The target was a clostridial alpha-L-fucosidase, possibly just one domain of it: MQARYCSHPEFDPYQWVRAFKAAGMKGLLLTCQHHEGFCLWPSEYTEFSVRNSPWKDGKGDIVKEVSEACHAEGLKFGVYLSPWEMHEKTYGTPEYDVFFKNWLSELCSNYGELFCVWFDGACRSKDKLQDYDWDGYYDIIRRLQPEREGMPARY

The starting design was a 93-residue minibinder: MSKRELVKEYVEEVLDLIEEYLKPINPEIVKKYKEAGRKLGDAFKDDPYIVINLLRQLIYGALAMIEDLETSKRFLKESVKLLDEFYEAYKEA

The two are predicted to dock like this:
């Protein structure tokens, strides 16, 4: 009964989505993970995520909250991930492709229909190069999101 | 400077940059983005990686409103520089 009578400093995904709608966006492409490697969803494949954030004692899921707000407000929802990132220790090896495919599978399986899955091969380091399995990534997207197109790398 | 103070300062720096570029285009959207960004900073003051990634979303939201290519490139370059500075400052704090 006494849960939340006062305004709390909480993330408000509806306010966010409404702001983007007011700016004229028809879809939101959420950067779920970037070069730093931190995942905005509670991935089973890394500790470097909201799972180990003090926010909601690690029980939170930003990707879920944003996707639900998008659906409620009539904004299309899509996801971006960066194949190049600086945290995962298998980067630069074939094992990294398995790791990245696991991330794709989580995002494509757990957040409903995605209008877009975007990733690119931008790399700011010349020390470690990855031979990305682009075809394998695309195959996962086609299988798990058969009504949507994955966007090919254009970087 | 404490880690929470860094989050607050960089949120305001990013919002100031967004205001600079969007105010001539749509000052009402600036108000909405500033409100969203401040709430983001308050909600995640202990979560710099969440803040950095969601500030990036505000930057992309602002970028989508800039039609002039050269202005877009300049805004993006300045924005990325701020986020990189934020990341490095937080690591050192």
């Amino acid at each position: 009964m006494q849960a939340r009578y006062c305004s709390h400093p909480e993330f408000d995904p509806y306010q966010w989505v409404r702001a983007f709608k007011a700016a004229g966006m028809k879809g939101l492409l959420l950067t779920c993970q970037h070069h730093e490697g931190f995942c905005l969803w509670p991935s089973e494949y890394t500790e470097f995520s909201v799972r180990n954030s003090p926010w909601k004692d690690g029980k939170g899921d930003i990707v879920k909250e944003v996707s639900e707000a998008c659906h409620a407000e009539g904004l299309k929802f899509g996801v971006y991930l960066s194949p190049w990132e600086m945290h995962e220790k298998t980067y630069g090896t074939p094992e990294y492709d398995v790791f990245f495919k696991n991330w794709l599978s989580e995002l494509c399986s757990n957040y409903g229909e995605l209008f877009c899955v975007w990733f690119d091969g931008a790399c700011r380091s010349k020390d470690k190069l990855q031979d990305y399995d682009w075809d394998g990534y695309y195959d996962i997207i086609r299988r798990l999101q058969p009504e949507r197109e994955g966007m090919p790398a254009r970087y | 400077m404490s880690k929470r103070e860094l989050v607050k300062e960089y949120v305001e720096e990013v919002l100031d940059l967004i205001e600079e570029y969007l105010k001539p285009i749509n000052p009402e959207i600036v108000k909405k983005y500033k409100e969203a960004g401040r709430k983001l900073g308050d909600a995640f003051k202990d979560d710099p990686y969440i803040v950095i990634n969601l500030l990036r979303q505000l930057i992309y939201g602002a970028l989508a409103m800039i039609e002039d290519l050269e202005t877009s490139k300049r805004f993006l370059k300045e924005s990325v520089k701020l986020l990189d500075e934020f990341y490095e400052a937080y690591k050192e704090a």

The site ran from a target helix bearing Q15, W16, A19, F20, A22 and A23, across the strand at L29 to T31, to loops containing F11, H34, E36, F38, L40 and S53 to W55. The binder laid its helix 2 along that target helix, reached F11 and W55 through the following loop, and covered the strand and neighbouring loops with helix 3. Helix 4 touched the edge. All structures and binding effects here were computed, not measured.

In the first step, the R56T+Q57L variant was predicted to keep its affinity. On binder helix 3, R56 gave up a salt bridge to target E36, while T56 hydrogen-bonded to target T31. L57 lost the glutamine's hydrogen bonds to the target backbone at L29 and T31, but lay against the target's W16, F20, L28 and L30. Hydrophobic contact may have offset the polar losses. The starting design was retained.

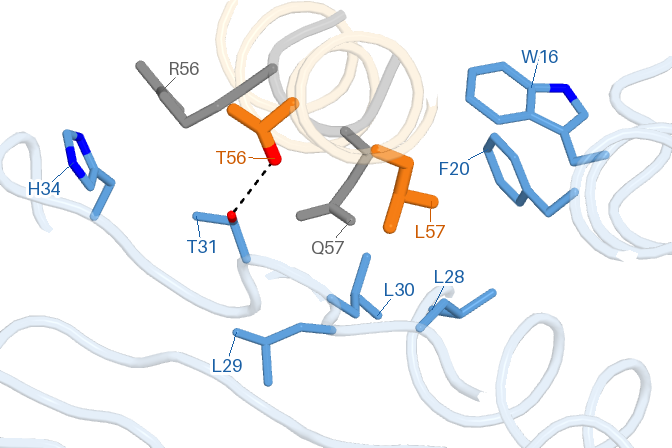
R56T+Q57L near target W16, F20, L30, T31 and H34, with old side chains gray, new ones orange and target residues blue. Throughout, dashed lines are the polar contacts of just the one model drawn; the description keeps to bonds found in a majority of the models.

With D47N+D84L, the modelled partners associated less readily than with the best design so far. The binder's loop residue D47 had hydrogen-bonded to target S53 and rested on P54, whereas N47 met target F38 instead. On helix 4, L84 could not form the salt bridge to target R124. Either loss could have mattered.

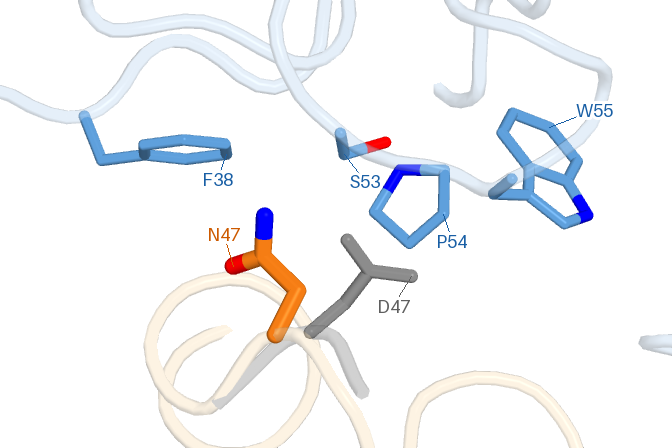
D47N among target F38, S53, P54 and W55.

A43R+R56N severely undermined the predicted interaction, and the binder could no longer be placed reliably. A43, on helix 2, had sat against target E10 and F11, and R56 against target H34 and E36. Arginine might have been awkward in the alanine's place, but there were no trustworthy new contacts to test that idea.

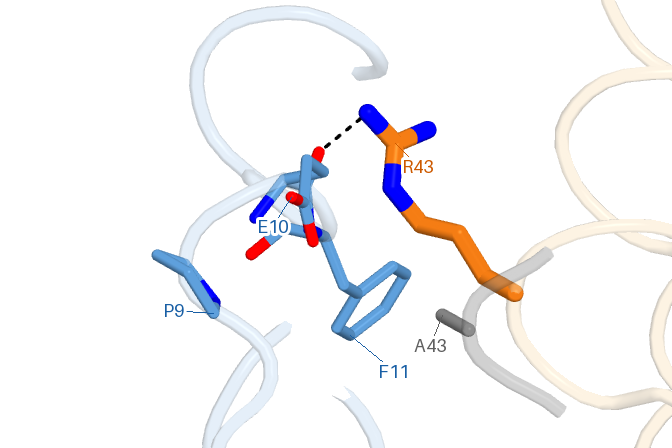
A43R beside target P9, E10 and F11.

K32E+L58Y was likely very detrimental to binding. K32, on helix 2, had lain across target A19 and A22, while the shorter, acidic E32 only grazed A19. On helix 3, Y58 kept the leucine's contacts with target W16 and F20 and added a hydrogen bond to W16. Lost coverage of the alanines, or a bulky polar ring in a hydrophobic spot, may have outweighed that bond.

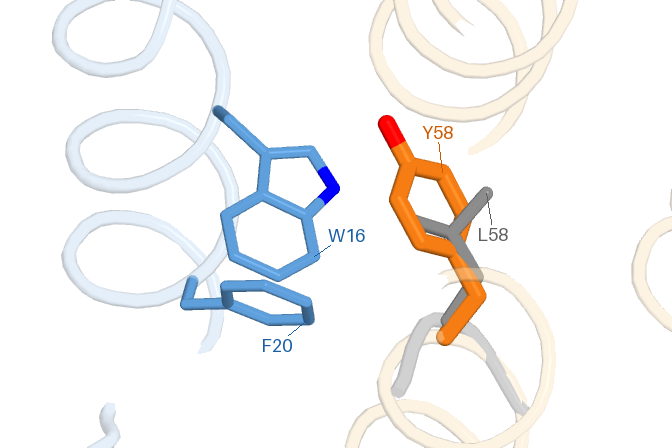
L58Y next to target W16 and F20.

The I50G+Q57V variant lost much of its predicted affinity and docked differently. I50, on helix 3, had rested against target F38 and V50, and glycine left no side chain to do so. V57 met target F20, L28 and L29 without the glutamine's backbone hydrogen bonds. Since leucine had been tolerated at 57, suspicion fell more on the glycine, although valine also favors helices less than leucine does.

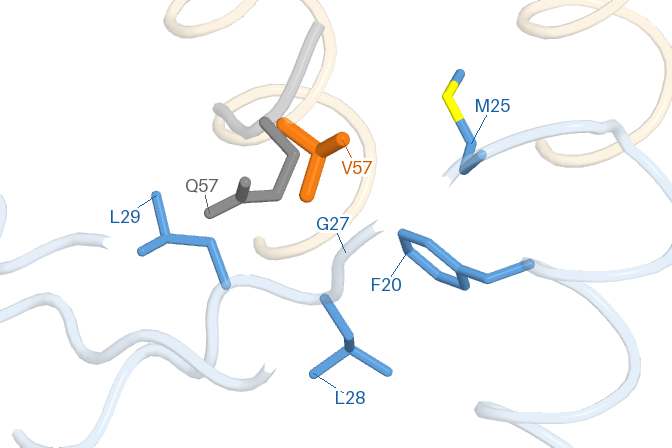
Q57V near target F20, M25, L28 and L29, with the old binder laid onto the new pose.

Association was predicted to be far poorer with D46V+L54I. In the binder's loop, V46 made firmer contact with target P54 than the aspartate had. On helix 3, however, L54 had nestled among target F11, W16 and I62, and I54 found no lasting partner. The binder shifted, taking its K32 and Y33 off target A19. Isoleucine branches closer to the backbone than leucine, which may have spoiled the fit.

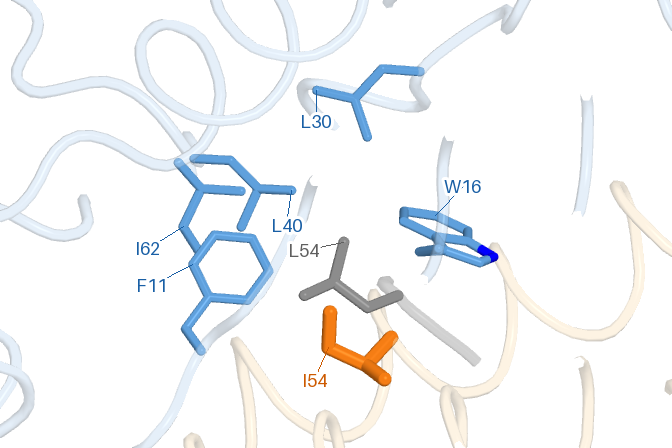
L54I amid target F11, W16, L30, L40 and I62.

N53T+D84E left the computed interaction essentially undisturbed and was not carried forward. On helix 3, T53 kept the asparagine's contact with target L40 and added T31. E84 lost the salt bridge to target R124 at no apparent net cost. That bridge therefore looked dispensable, pointing to D47N as the likelier problem in the second step.

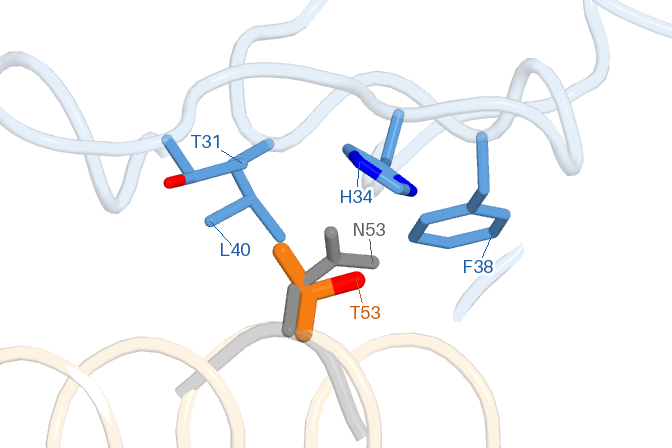
N53T near target T31, H34, F38 and L40.

K39M+F44V was expected to harm binding badly. On helix 2, M39 kept the lysine's contact with target Q15 and added D12. In the loop, the F44 ring had spanned target F11, W55 and I62, whereas valine reached only W55. The binder's D84 salt bridge also disappeared, but an underfilled hydrophobic pocket seemed the better explanation.

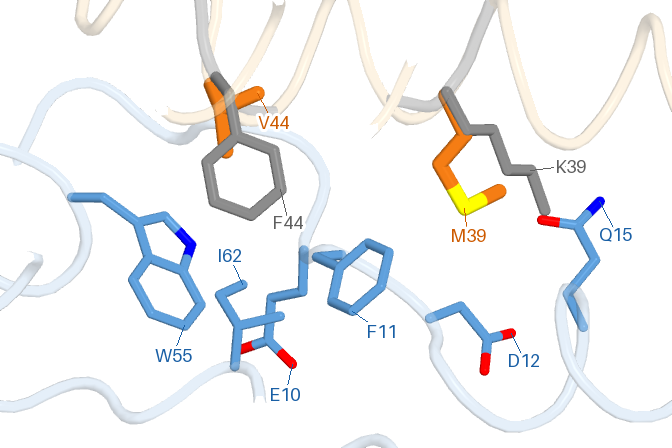
K39M+F44V with target F11, D12, Q15, W55 and I62.

The E35K+I50A variant suffered a large drop in predicted affinity. K35, on helix 2, still touched target Q15 but lacked the glutamate's hydrogen bond. A50 only brushed target F38, L40 and I62, where isoleucine had sat firmly on F38 and V50. Together with the glycine result, this suggested that position 50 needed hydrophobic bulk, though neither substitution was tested alone.

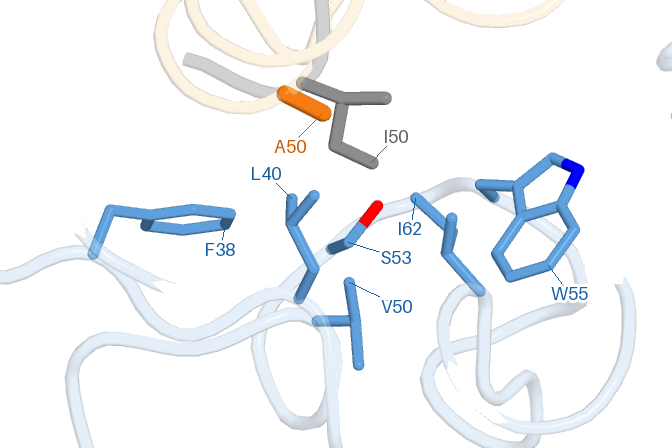
I50A facing target F38, L40, V50 and I62.

With K32R+Y60F, the modelled complex formed about as readily as before, and the best design so far stood. R32 covered target A19 and A22 as lysine had, and added a hydrogen bond with Q15 involving the backbone. Both residues have long aliphatic stems, which probably suited the small alanines. Position 60, on helix 3, only skimmed target T31 with either ring.

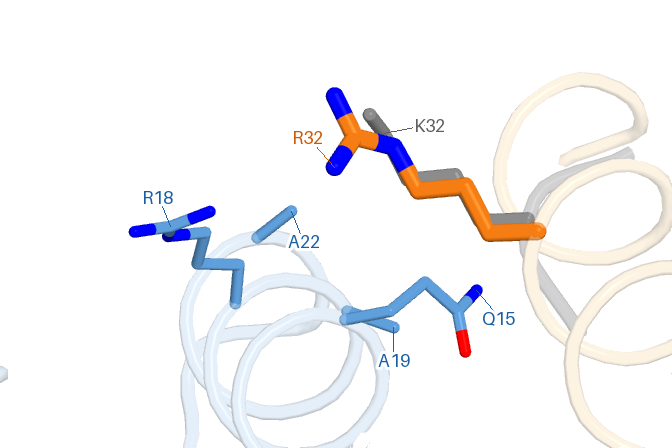
K32R beside target Q15, R18, A19 and A22.

K32N+A36G greatly weakened the predicted interaction. N32 touched target A19 but no longer A22, and G36, on helix 2, lost the alanine's contact with target W16. Both formed backbone-mediated hydrogen bonds with target Q15, yet the binder's I29 slid off target A22 and A23. The smaller residues apparently covered the target helix less well, and glycine may also have loosened the binder's own helix.

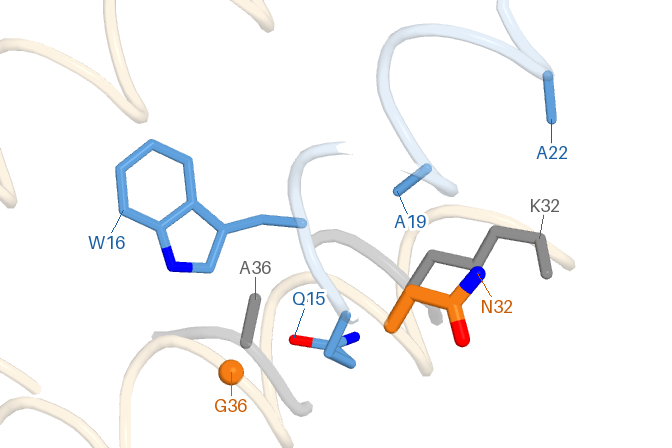
K32N+A36G along target Q15, W16, A19 and A22.

E35D+F44Y was likely to be highly damaging, and yielded no dependable docking. E35 had hydrogen-bonded to target Q15, and aspartate shortened its reach. Tyrosine added a hydroxyl to the ring that had sat among target F11, W55 and I62. Burying that hydroxyl could have been costly, but this pair alone could not assign the blame.

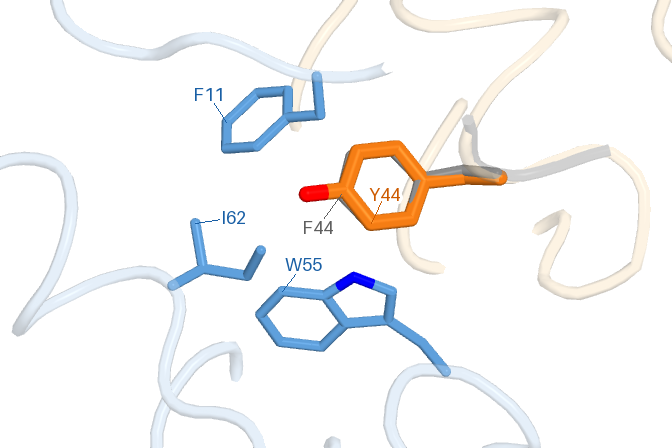
F44Y by target F11, W55 and I62.

The F44A+Q57L variant lost affinity heavily in the prediction, again without a credible bound arrangement. Q57L had been tolerated alongside R56T, so the stronger suspect was F44A, which removed the ring contacting target F11, W55 and I62. Valine, tyrosine and alanine at 44 had now each accompanied a large loss.

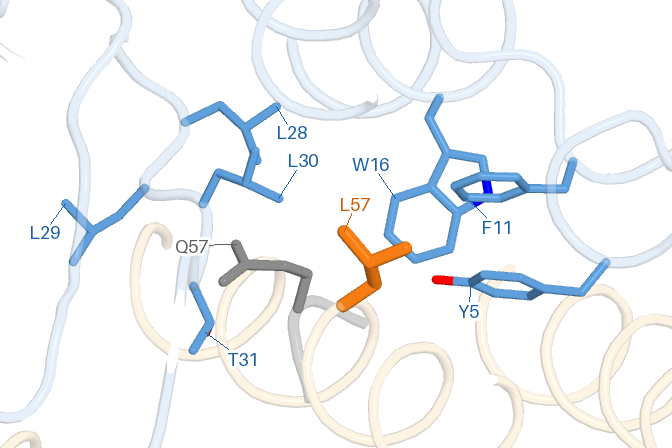
Q57L near target W16, L28, L29, L30 and T31.

The I29R+D46S variant was predicted to associate much less readily. I29, on helix 2, had covered target A22 and A23. R29 touched A23 and hydrogen-bonded to its backbone but left A22, and the binder's Y33 came off target A19. S46, like the aspartate, hardly reached target P54. A charged group probably suited the alanine patch poorly, although both replacements of D46 had come with large losses, so a role in shaping the binder's loop remained possible.

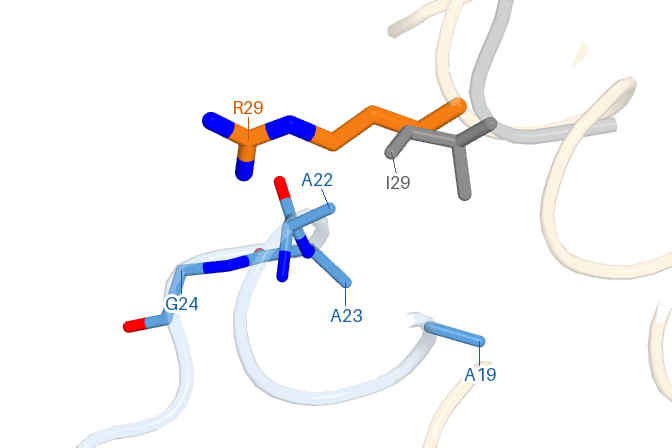
I29R against target A19, A22, A23 and G24.

A36L+D42Q strongly reinforced the predicted interaction. On helix 2, L36 reached target Q15 as well as W16, which the alanine had touched, and Q42 settled against target P9, which the aspartate had only grazed. The binder's K39 gained a hydrogen bond to Q15, while its Q57 left W16 and its D84 lost the salt bridge. Leucine plausibly filled spare room beside the tryptophan, and removing an acid near target E10 may have helped too. This became the best design so far and the basis of the next step.

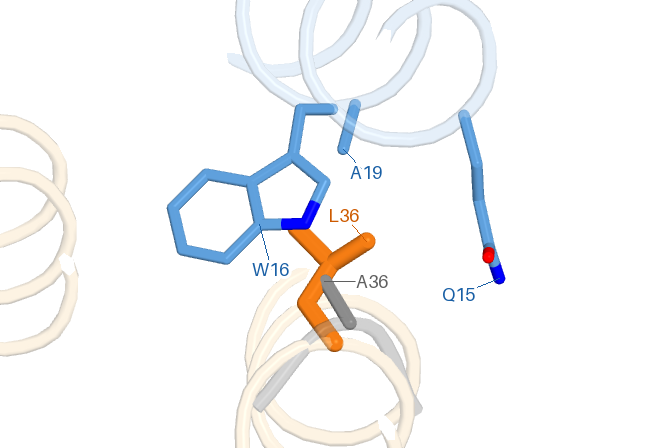
A36L beside target Q15, W16 and A19.

E35D+K45Y was likely neutral for binding relative to that design, and was not kept. D35 preserved the hydrogen bond to target Q15. In the loop, Y45 lost the lysine's hydrogen bond to target H8, and the binder's K39 lost its bond to Q15, so neither seemed essential. The tolerance of aspartate here, albeit in a changed background, further implicated F44Y in the earlier loss.

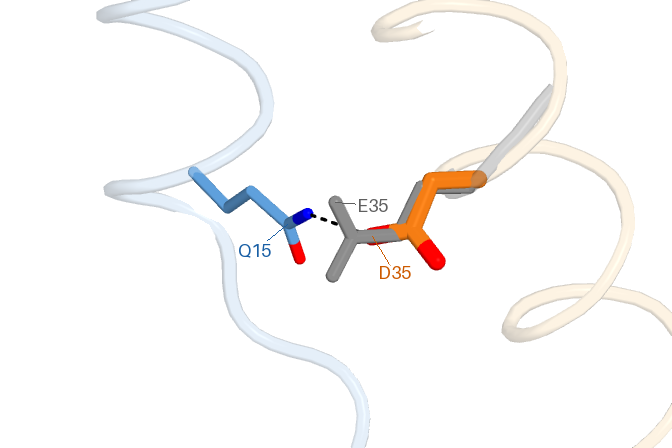
E35D next to target Q15.

The A43I+Q57A variant gained predicted affinity and became the best design so far. I43 sat firmly against target P9, E10 and F11, which alanine had only brushed in the preceding best design. A57 gave up the glutamine's backbone hydrogen bonds and its contacts with target F20 and L28, keeping L30. Meanwhile the binder's N53 reached target T31 and its A64 reached M25. The added hydrophobic surface at 43 may have driven the gain, or the smaller residue at 57 may have let helix 3 settle better.

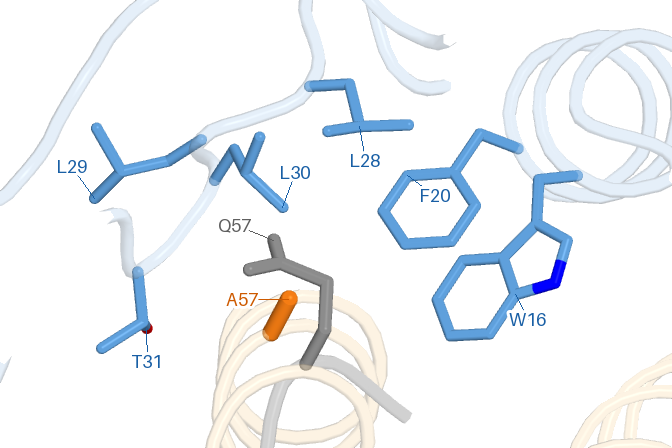
Q57A near target W16, F20, L28, L29, L30 and T31.

The best design overall carried A36L+D42Q+A43I+Q57A, had a confidently modelled interface, and was predicted to bind far better than the start: MSKRELVKEYVEEVLDLIEEYLKPINPEIVKKYKELGRKLGQIFKDDPYIVINLLRALIYGALAMIEDLETSKRFLKESVKLLDEFYEAYKEA

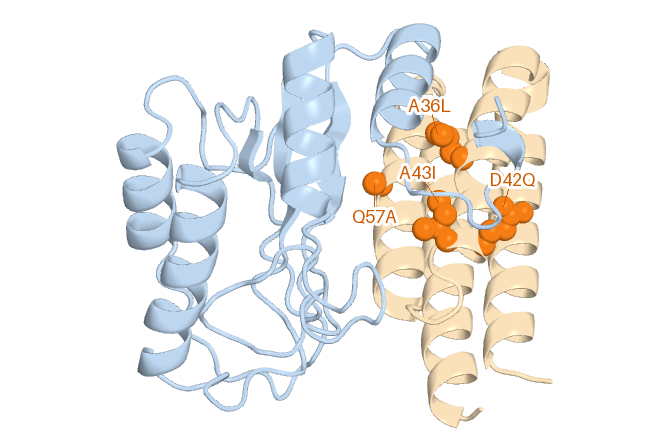
The whole final complex, with the target pale blue, the binder pale orange and side chains that differ from the start as orange spheres.

Since every substitution came paired with another, the lessons for individual positions remained inferences. The predictions favored well-fitted hydrophobic contact over extra hydrogen bonds. The core was binder F44 against target F11, W55 and I62, binder I50 against target F38 and L40, and binder L54 and L58 at target W16. Along the target helix, they favored isoleucine at binder position 29, a long lysine or arginine at 32 and leucine at 36. Isoleucine at 43 suited target P9 to F11, and glutamine at 42 accompanied the largest gain.

Among the binder's polar contacts, D47 to target S53 looked worth keeping, as did an acid at 35 facing target Q15. The salt bridges from binder positions 56 and 84 appeared expendable, as did the hydrogen bonds from 57, where alanine served. The predictions argued against shrinking binder positions 32, 36, 44 or 50, placing tyrosine at 44 or 58 or arginine at 29 or 43, and exchanging leucine for isoleucine at 54.